Q: The target is a putative metal-dependent hydrolase from Bacteroidota: MNVDTLKYPVGKFEIPEVISEKDINEAITILEVFPEQLKLLTFNLSEDELDTPYREGSWTIRQLVHHISDSHHHSYNRIRWALSEDNPMIKAYNQDAFAELEDYKTWPISWSLSHLEAVHHKLVNLLRMLTDEQWNRRFQHPEMENGMSLKELALMYAWHSMHHYAHIKNAVR

The starting minibinder is: GDEDVPAYLAAAKKNAGNPAKVLEILKRAAENRGIDISEFKPPDPDDPKKNALSFIEWLFEQPEKLSRPFAKMLLEVAKLVR

This is the structural model for those sequences.
Amino acid sequence: MNVDTLKYPVGKFEIPEVISEKDINEAITILEVFPEQLKLLTFNLSEDELDTPYREGSWTIRQLVHHISDSHHHSYNRIRWALSEDNPMIKAYNQDAFAELEDYKTWPISWSLSHLEAVHHKLVNLLRMLTDEQWNRRFQHPEMENGMSLKELALMYAWHSMHHYAHIKNAVR
Amino acid sequence: GDEDVPAYLAAAKKNAGNPAKVLEILKRAAENRGIDISEFKPPDPDDPKKNALSFIEWLFEQPEKLSRPFAKMLLEVAKLVR
Repeated sequence: MNVDTLKYPVGKFEIPEVISEKDINEAITILEVFPEQLKLLTFNLSEDELDTPYREGSWTIRQLVHHISDSHHHSYNRIRWALSEDNPMIKAYNQDAFAELEDYKTWPISWSLSHLEAVHHKLVNLLRMLTDEQWNRRFQHPEMENGMSLKELALMYAWHSMHHYAHIKNAVR
Repeated sequence: GDEDVPAYLAAAKKNAGNPAKVLEILKRAAENRGIDISEFKPPDPDDPKKNALSFIEWLFEQPEKLSRPFAKMLLEVAKLVR
């Protein structure tokens, strides 16, 4: 088994040279239904299953669910910063350090599943209201040389949703 | 499309004890959305519960063909059938 296939079950995210309206609409639909997808994979898991790594050497499924909700809340705020400020530098966070905190290790995933549902409802509604000019607004990230437009962000978080969906799906087989 | 979701959910709830009928209801709902269900291959002809749950999972692997109301219905039906 190729280790990259286990780590990147839907491939690594790559920013396309051209992002079409169809690409954007598909990304929005993926984001719209993702909270229900994630609930489908996780509503039946026991505490022991939640506390099992989703692949060798990874976080547990519990840690991953909490990560997803935090990561997607950050994406929602990054959109709002890009809309309210001119090309802002956003704050990076250490996701591995967050995952080692007590809340990620022990708290009920239902709290993060509810949080994710609300975040995605707001995220999708906001994305559907953006004008062409707003879609081209950018933010900068200290770990990204060129920053990111809001189009690129939408595609990245649709990929991120499918990426972690695949991790959990493979783990609960 | 989503205006018929409440009717399909009600029909699935009425038939919750019959997973084969639930699958039939879900296939009709998917067809009404223009989803080509001919590609779905039920995993076990003798296990209607498994087939219904597998169909729901198969639909979620095509999230771009769903909507939030339809996805919520699928999740509720999965909980009923399990």

A: All structures and outcomes here are predictions, with no experimental measurements behind them.

Q: Lys79, in the binder's fourth helix, rests against the target's Phe43. Is Lys79Leu bad news for binding?

A: No, it's neutral news: predicted binding is about the same. Leucine still meets Phe43, though a few contacts elsewhere drop out, so that contact apparently needs no charge. The starting design remains the template, the best design so far, on which each mutant is built.

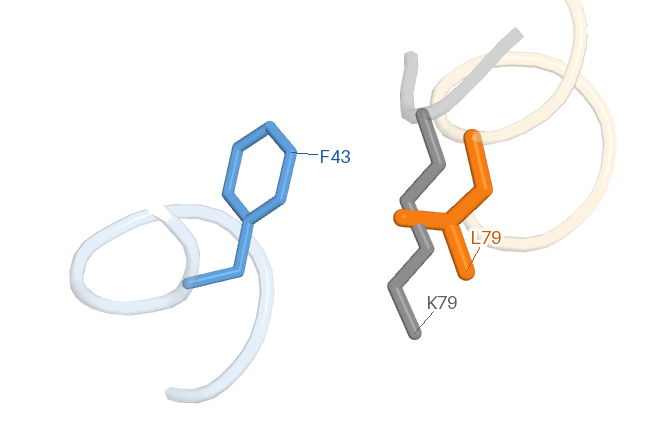
Lys79Leu beside target Phe43, with the old side chain gray, the new one orange and target residues blue. The close-ups each come from a single predicted structure, whose polar contacts are dashed; some don't hold up in repeat predictions, and the text doesn't count them.

Q: Binder Phe60, in helix 3, lies against target Glu36, Gln37 and Leu40, with a backbone hydrogen bond to Gln37. Tell me whether Phe60Lys affects binding.

A: It seems to: predicted binding weakens sharply, and no reliable bound arrangement emerges. A flexible, charged chain is probably a poor substitute for a broad nonpolar ring against this target helix.

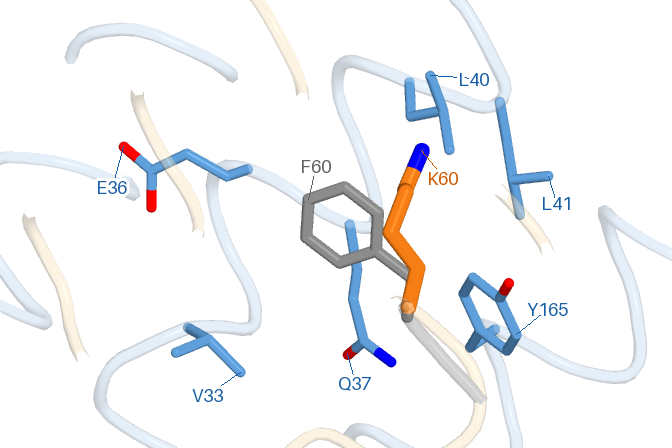
Phe60Lys laid onto the template's pose, near target Glu36, Gln37 and Leu40.

Q: Binder Glu61, also in helix 3, forms a salt bridge with target Lys169. How would you characterise the impact of Glu61Arg on the bound state?

A: The modelled bound state is greatly destabilised, and the binder cannot be placed with confidence. Reversing the charge likely turns attraction to Lys169 into repulsion.

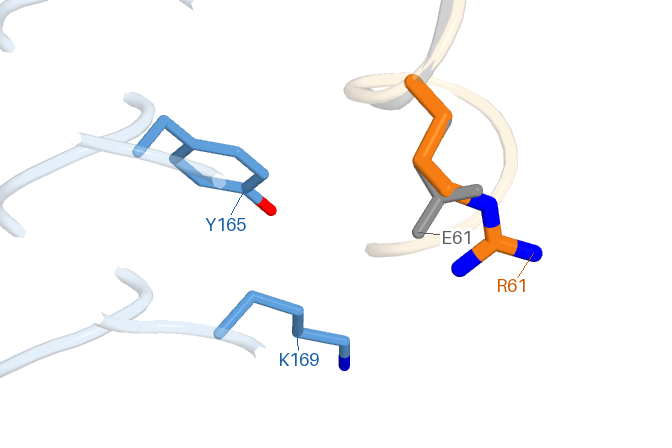
Glu61Arg with target Tyr165 and Lys169.

Q: Leu75, in binder helix 4, sits against target Lys39 and Leu40. Is Leu75Asp bad news?

A: Yes, predicted binding suffers badly, leaving no trustworthy pose. Despite the nearby lysine, this spot seems to need nonpolar contact, and shielding a carboxylate from water beside Leu40 would be costly.

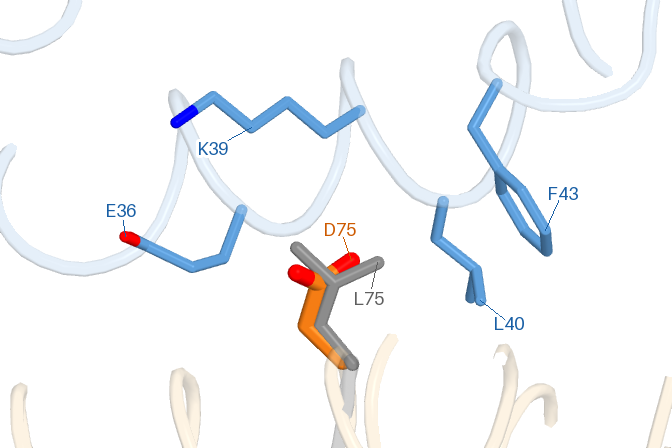
Leu75Asp overlaid on the template's pose, near target Lys39, Leu40 and Phe43.

Q: Ala71, in the same binder helix, nestles against target Val33 and Glu36. Does Ala71Gly affect binding?

A: It seems to: computed binding weakens. Glycine loses Val33 and only grazes Glu36, and binder Arg68 loses its hydrogen bond to target His121. The alanine methyl probably fills a small gap, and glycine may also loosen the helix.

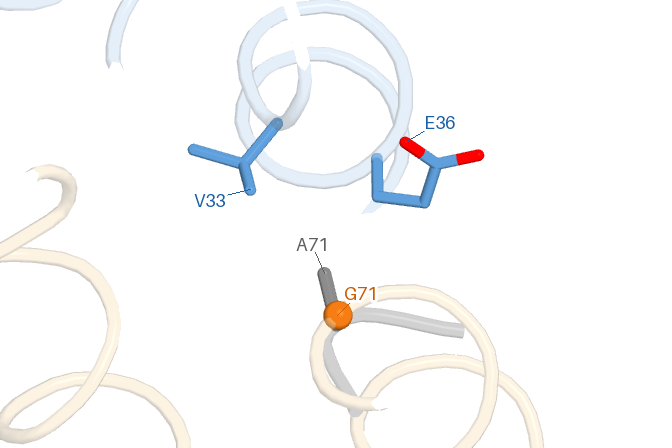
Ala71Gly with target Val33 and Glu36.

Q: Back to binder Phe60 and its seat on target Glu36, Gln37 and Leu40. What does Phe60Tyr do to the bound state?

A: It is strongly destabilised in the prediction, with no dependable pose to inspect. Tyrosine adds only a hydroxyl, so the site may lack either room or a hydrogen-bond partner for that group.

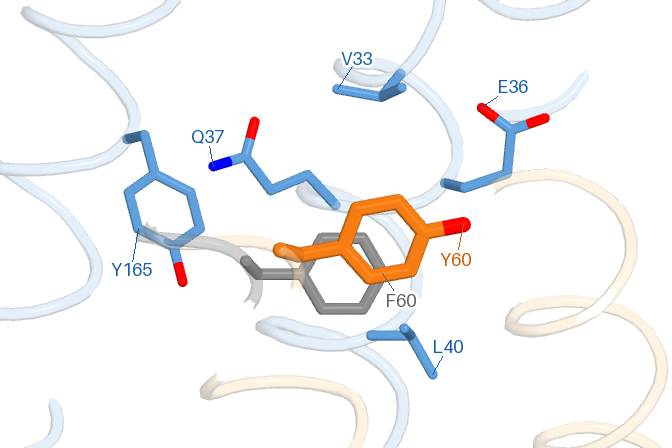
Phe60Tyr among target Val33, Glu36, Gln37, Leu40 and Tyr165.

Q: Arg82, the binder's C-terminal residue, touches Phe43 and Asn44 in a target loop. Is Arg82Val bad news for binding?

A: No, good news: predicted binding rises. Valine gives up Asn44 but keeps Phe43, whose aromatic ring may suit a compact nonpolar neighbour better than a long, mobile, charged one. Arg82Val joins the template.

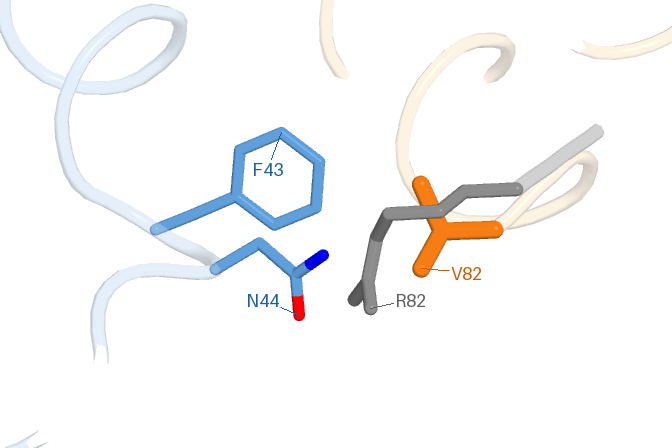
Arg82Val with target Phe43 and Asn44.

Q: In this template, Arg68 of helix 4 contacts target Glu32 and His121 and forms a salt bridge with Glu117. Tell me whether Arg68Lys affects binding.

A: It seems to: modelled binding improves. Lysine leaves His121 but keeps the Glu117 bridge, adds another to target Glu36 and hydrogen-bonds to the backbone of Glu32. The shorter side chain probably centres its charge better in this acidic cluster. The template now carries Arg68Lys/Arg82Val.

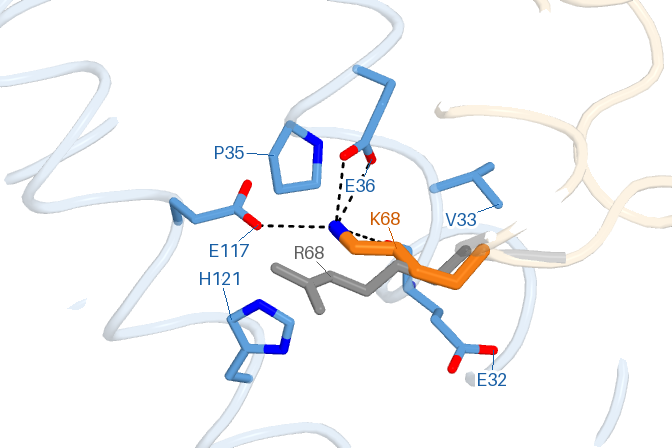
Arg68Lys among target Glu32, Glu36, Glu117 and His121.

Q: Binder Phe60 still meets target Glu36, Gln37 and Leu40. How would you characterise Phe60Tyr on this new template?

A: The computed complex is again greatly destabilised. This time there is a pose, and tyrosine keeps the same contacts, including the backbone hydrogen bond to Gln37, so they don't explain the loss. The cost of burying a hydroxyl remains a possibility.

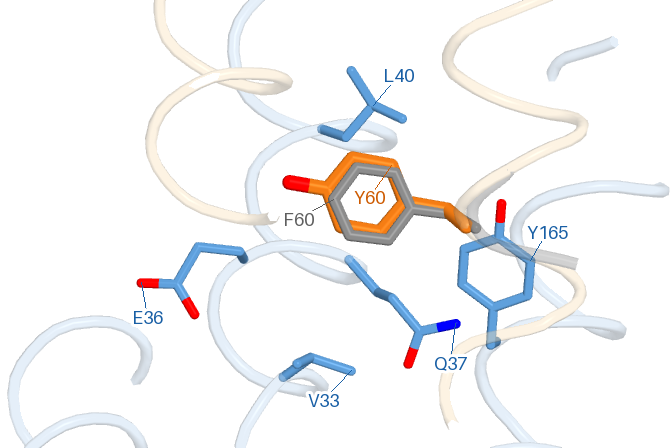
Phe60Tyr with target Glu36, Gln37, Leu40 and Tyr165.

Q: Binder Lys68 pairs with target Glu36 and Glu117 and bonds to the Glu32 backbone. Is Lys68Leu bad news?

A: Yes, expected binding suffers heavily. Leucine rests on target Thr29 and Glu32 with no salt bridges, and the whole binder shifts. Some new contacts form, but binder Phe60 loses its hydrogen bond to target Gln37, and binder Ile56 leaves target Leu40. The positive charge likely helps hold the interface in register.

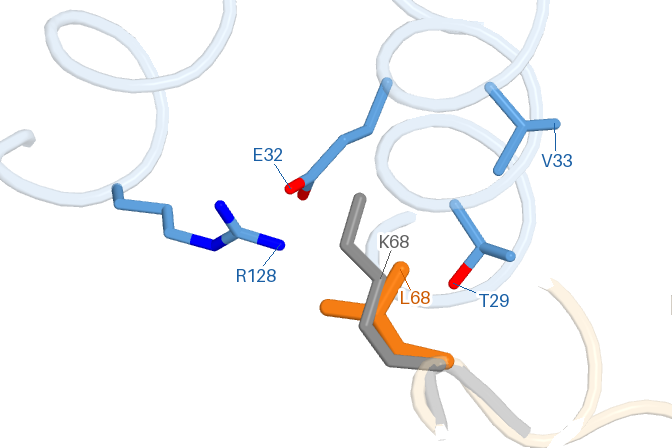
Lys68Leu near target Thr29, Glu32 and Val33, with the old binder laid onto the new pose.

Q: Pro63, in the loop between binder helices 3 and 4, tucks against target Ile30 and Gln37. Does Pro63Trp change how well the binder binds?

A: It seems to: predicted binding becomes much weaker. Tryptophan keeps Ile30 and reaches target Met162 but loses Gln37, while binder Lys68 loses its bridge to target Glu117. The bulky ring, or the loss of proline's rigidity, may disturb the neighbouring contacts.

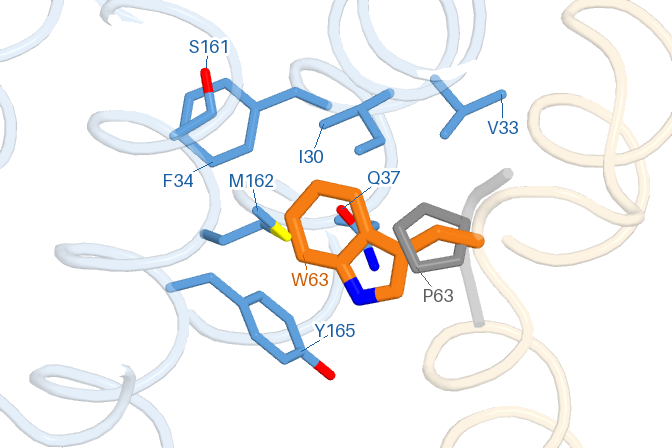
Pro63Trp with target Ile30, Gln37 and Met162.

Q: Lys72, in binder helix 4, leans on target Glu36. What is the impact of Lys72Arg on the bound state?

A: Its predicted stability is essentially unaltered. Arginine forms salt bridges with target Glu36 and Glu117 and a hydrogen bond to His121, yet these bring no clear gain, perhaps because binder Lys68 already engages both acids. The template keeps Lys72.

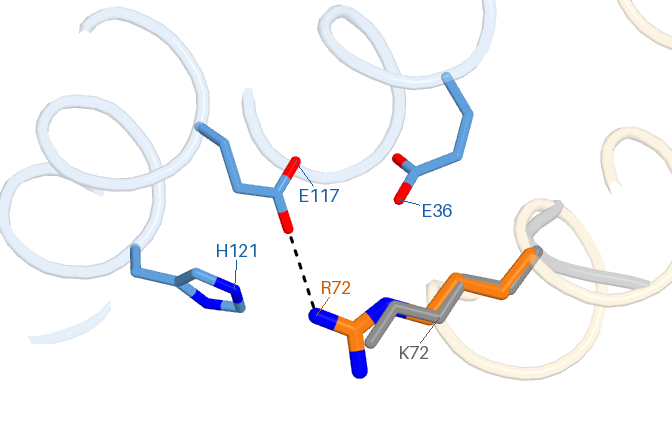
Lys72Arg with target Glu36, Glu117 and His121.

Q: Further along that helix, binder Ala78 only brushes target Leu40 and Phe43. Is Ala78Phe bad news for binding?

A: No, the prediction is neutral. The ring makes fuller contact with both, but binder Ile56 loses its hold on Leu40, so one nonpolar contact may simply replace another. The mutation is not carried forward.

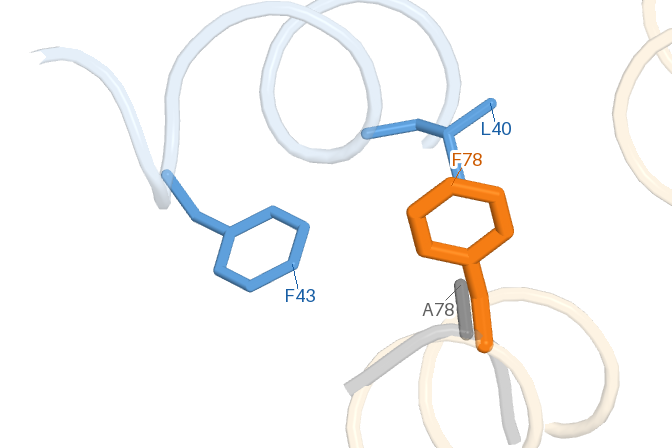
Ala78Phe with target Leu40 and Phe43.

Q: Take Ile56 itself, which reaches target Leu40 from binder helix 3. Tell me whether Ile56Thr affects binding.

A: It seems to: computed binding weakens. Threonine hardly reaches Leu40, and a new contact between binder Pro63 and target Met162 doesn't make up for it. The smaller, more polar side chain probably covers the leucine less well.

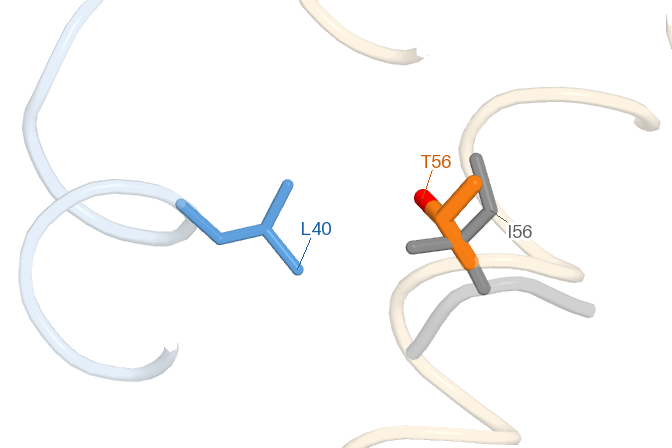
Ile56Thr beside target Leu40.

Q: Leu66, in the binder loop before helix 4, just skims target Thr29 and Val33. How does the bound state respond to Leu66Arg?

A: It is predicted to be severely destabilised. Arginine presses more closely on both residues, but binder Pro63 comes away from target Ile30 and Gln37, and binder Glu61 fits less snugly against target Lys169. Accommodating the long, charged chain may distort the loop.

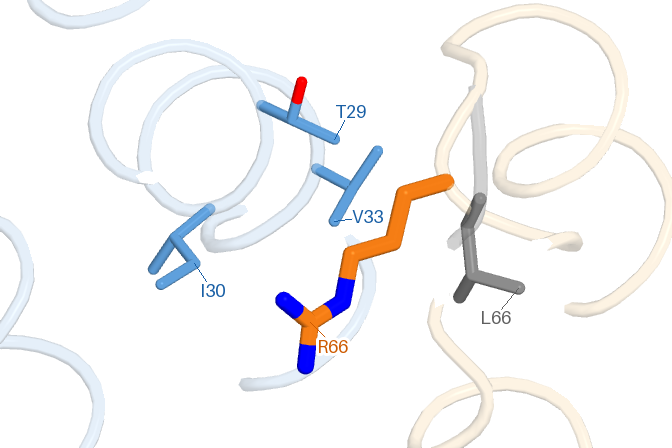
Leu66Arg with target Thr29, Ile30 and Val33.

Q: Returning to binder Ile56 and its contact with target Leu40, is Ile56Tyr bad news?

A: Yes, modelled binding suffers greatly, and no convincing pose remains. Tyrosine is probably too bulky here. Taken with the threonine mutant, this suggests a need for a medium-sized nonpolar side chain.

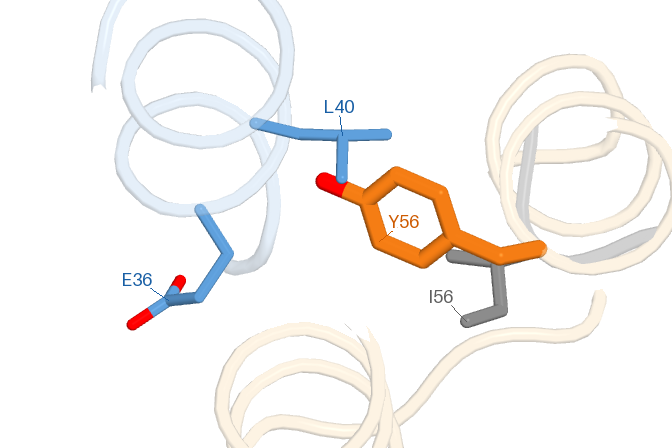
Ile56Tyr superimposed on the template's pose, near target Glu36 and Leu40.

Q: Binder Lys68 still bridges target Glu36 and Glu117 and bonds to the Glu32 backbone. Does Lys68Gln affect binding?

A: It seems to: predicted binding weakens. Glutamine has hydrogen bonds with target Glu32 and His121 but no salt bridges, although binder Lys72 picks up Glu117. Those polar contacts may explain why it fares better than leucine while still falling short of lysine.

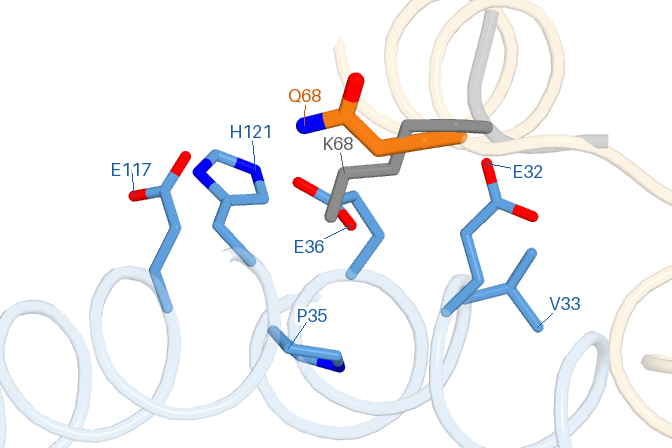
Lys68Gln among target Glu32, Glu36, Glu117 and His121.

Q: Binder Glu61 lies against target Lys169 and pairs with its charge. How would you characterise the impact of Glu61Asp?

A: The modelled bound state is stabilised. Aspartate keeps the salt bridge and adds a hydrogen bond to target Tyr165. Being one carbon shorter, it seems to place the negative charge where it can serve both partners. Glu61Asp joins the template.

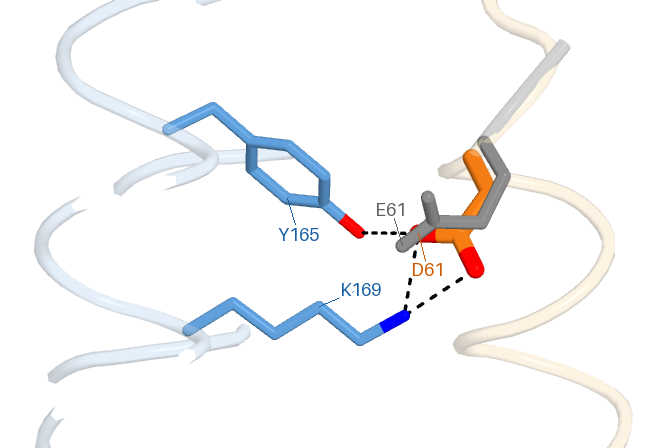
Glu61Asp with target Tyr165 and Lys169.

Q: Which design comes out best overall?

A: The Glu61Asp/Arg68Lys/Arg82Val mutant, which has a confidently modelled interface and is predicted to bind far better than the starting design.

Its sequence is: GDEDVPAYLAAAKKNAGNPAKVLEILKRAAENRGIDISEFKPPDPDDPKKNALSFIEWLFDQPEKLSKPFAKMLLEVAKLVV

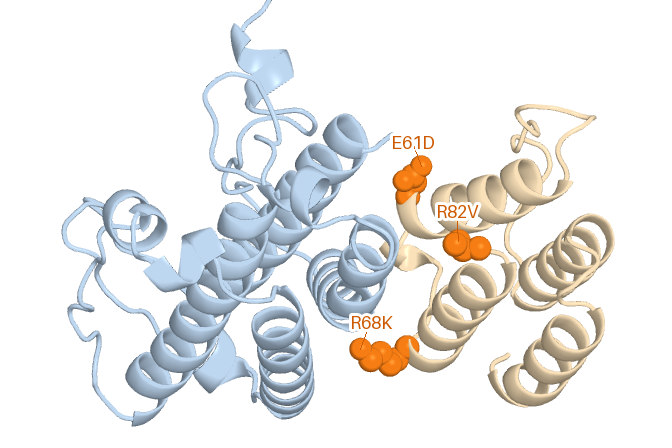
The whole final complex, with the target pale blue, the binder pale orange and the side chains changed by Glu61Asp/Arg68Lys/Arg82Val as orange spheres.

Q: So what does this target want from a binder?

A: The predictions favor a closely fitted nonpolar face against the target helix bearing Ile30, Val33, Gln37 and Leu40. On the binder, that means Ile56 for its medium size, Phe60 for its plain aromatic ring, Pro63 in the loop, Ala71 for its methyl and Leu75 for its hydrophobic bulk. At the edge, compact Val82 is preferred to arginine beside target Phe43.

They also favor two well-placed charges on the binder: Asp61 facing target Tyr165 and Lys169, and Lys68 among target Glu32, Glu36 and Glu117. At both positions, the shorter of the two like-charged side chains does better.

They argue against reversing the charge at binder position 61 or removing it at 68, putting polar groups at 56, 60 or 75, using glycine at 71, and placing tryptophan at 63 or arginine at 66. Binder positions 72, 78 and 79 tolerate the mutations tried, but extra contacts alone do not guarantee better predicted binding.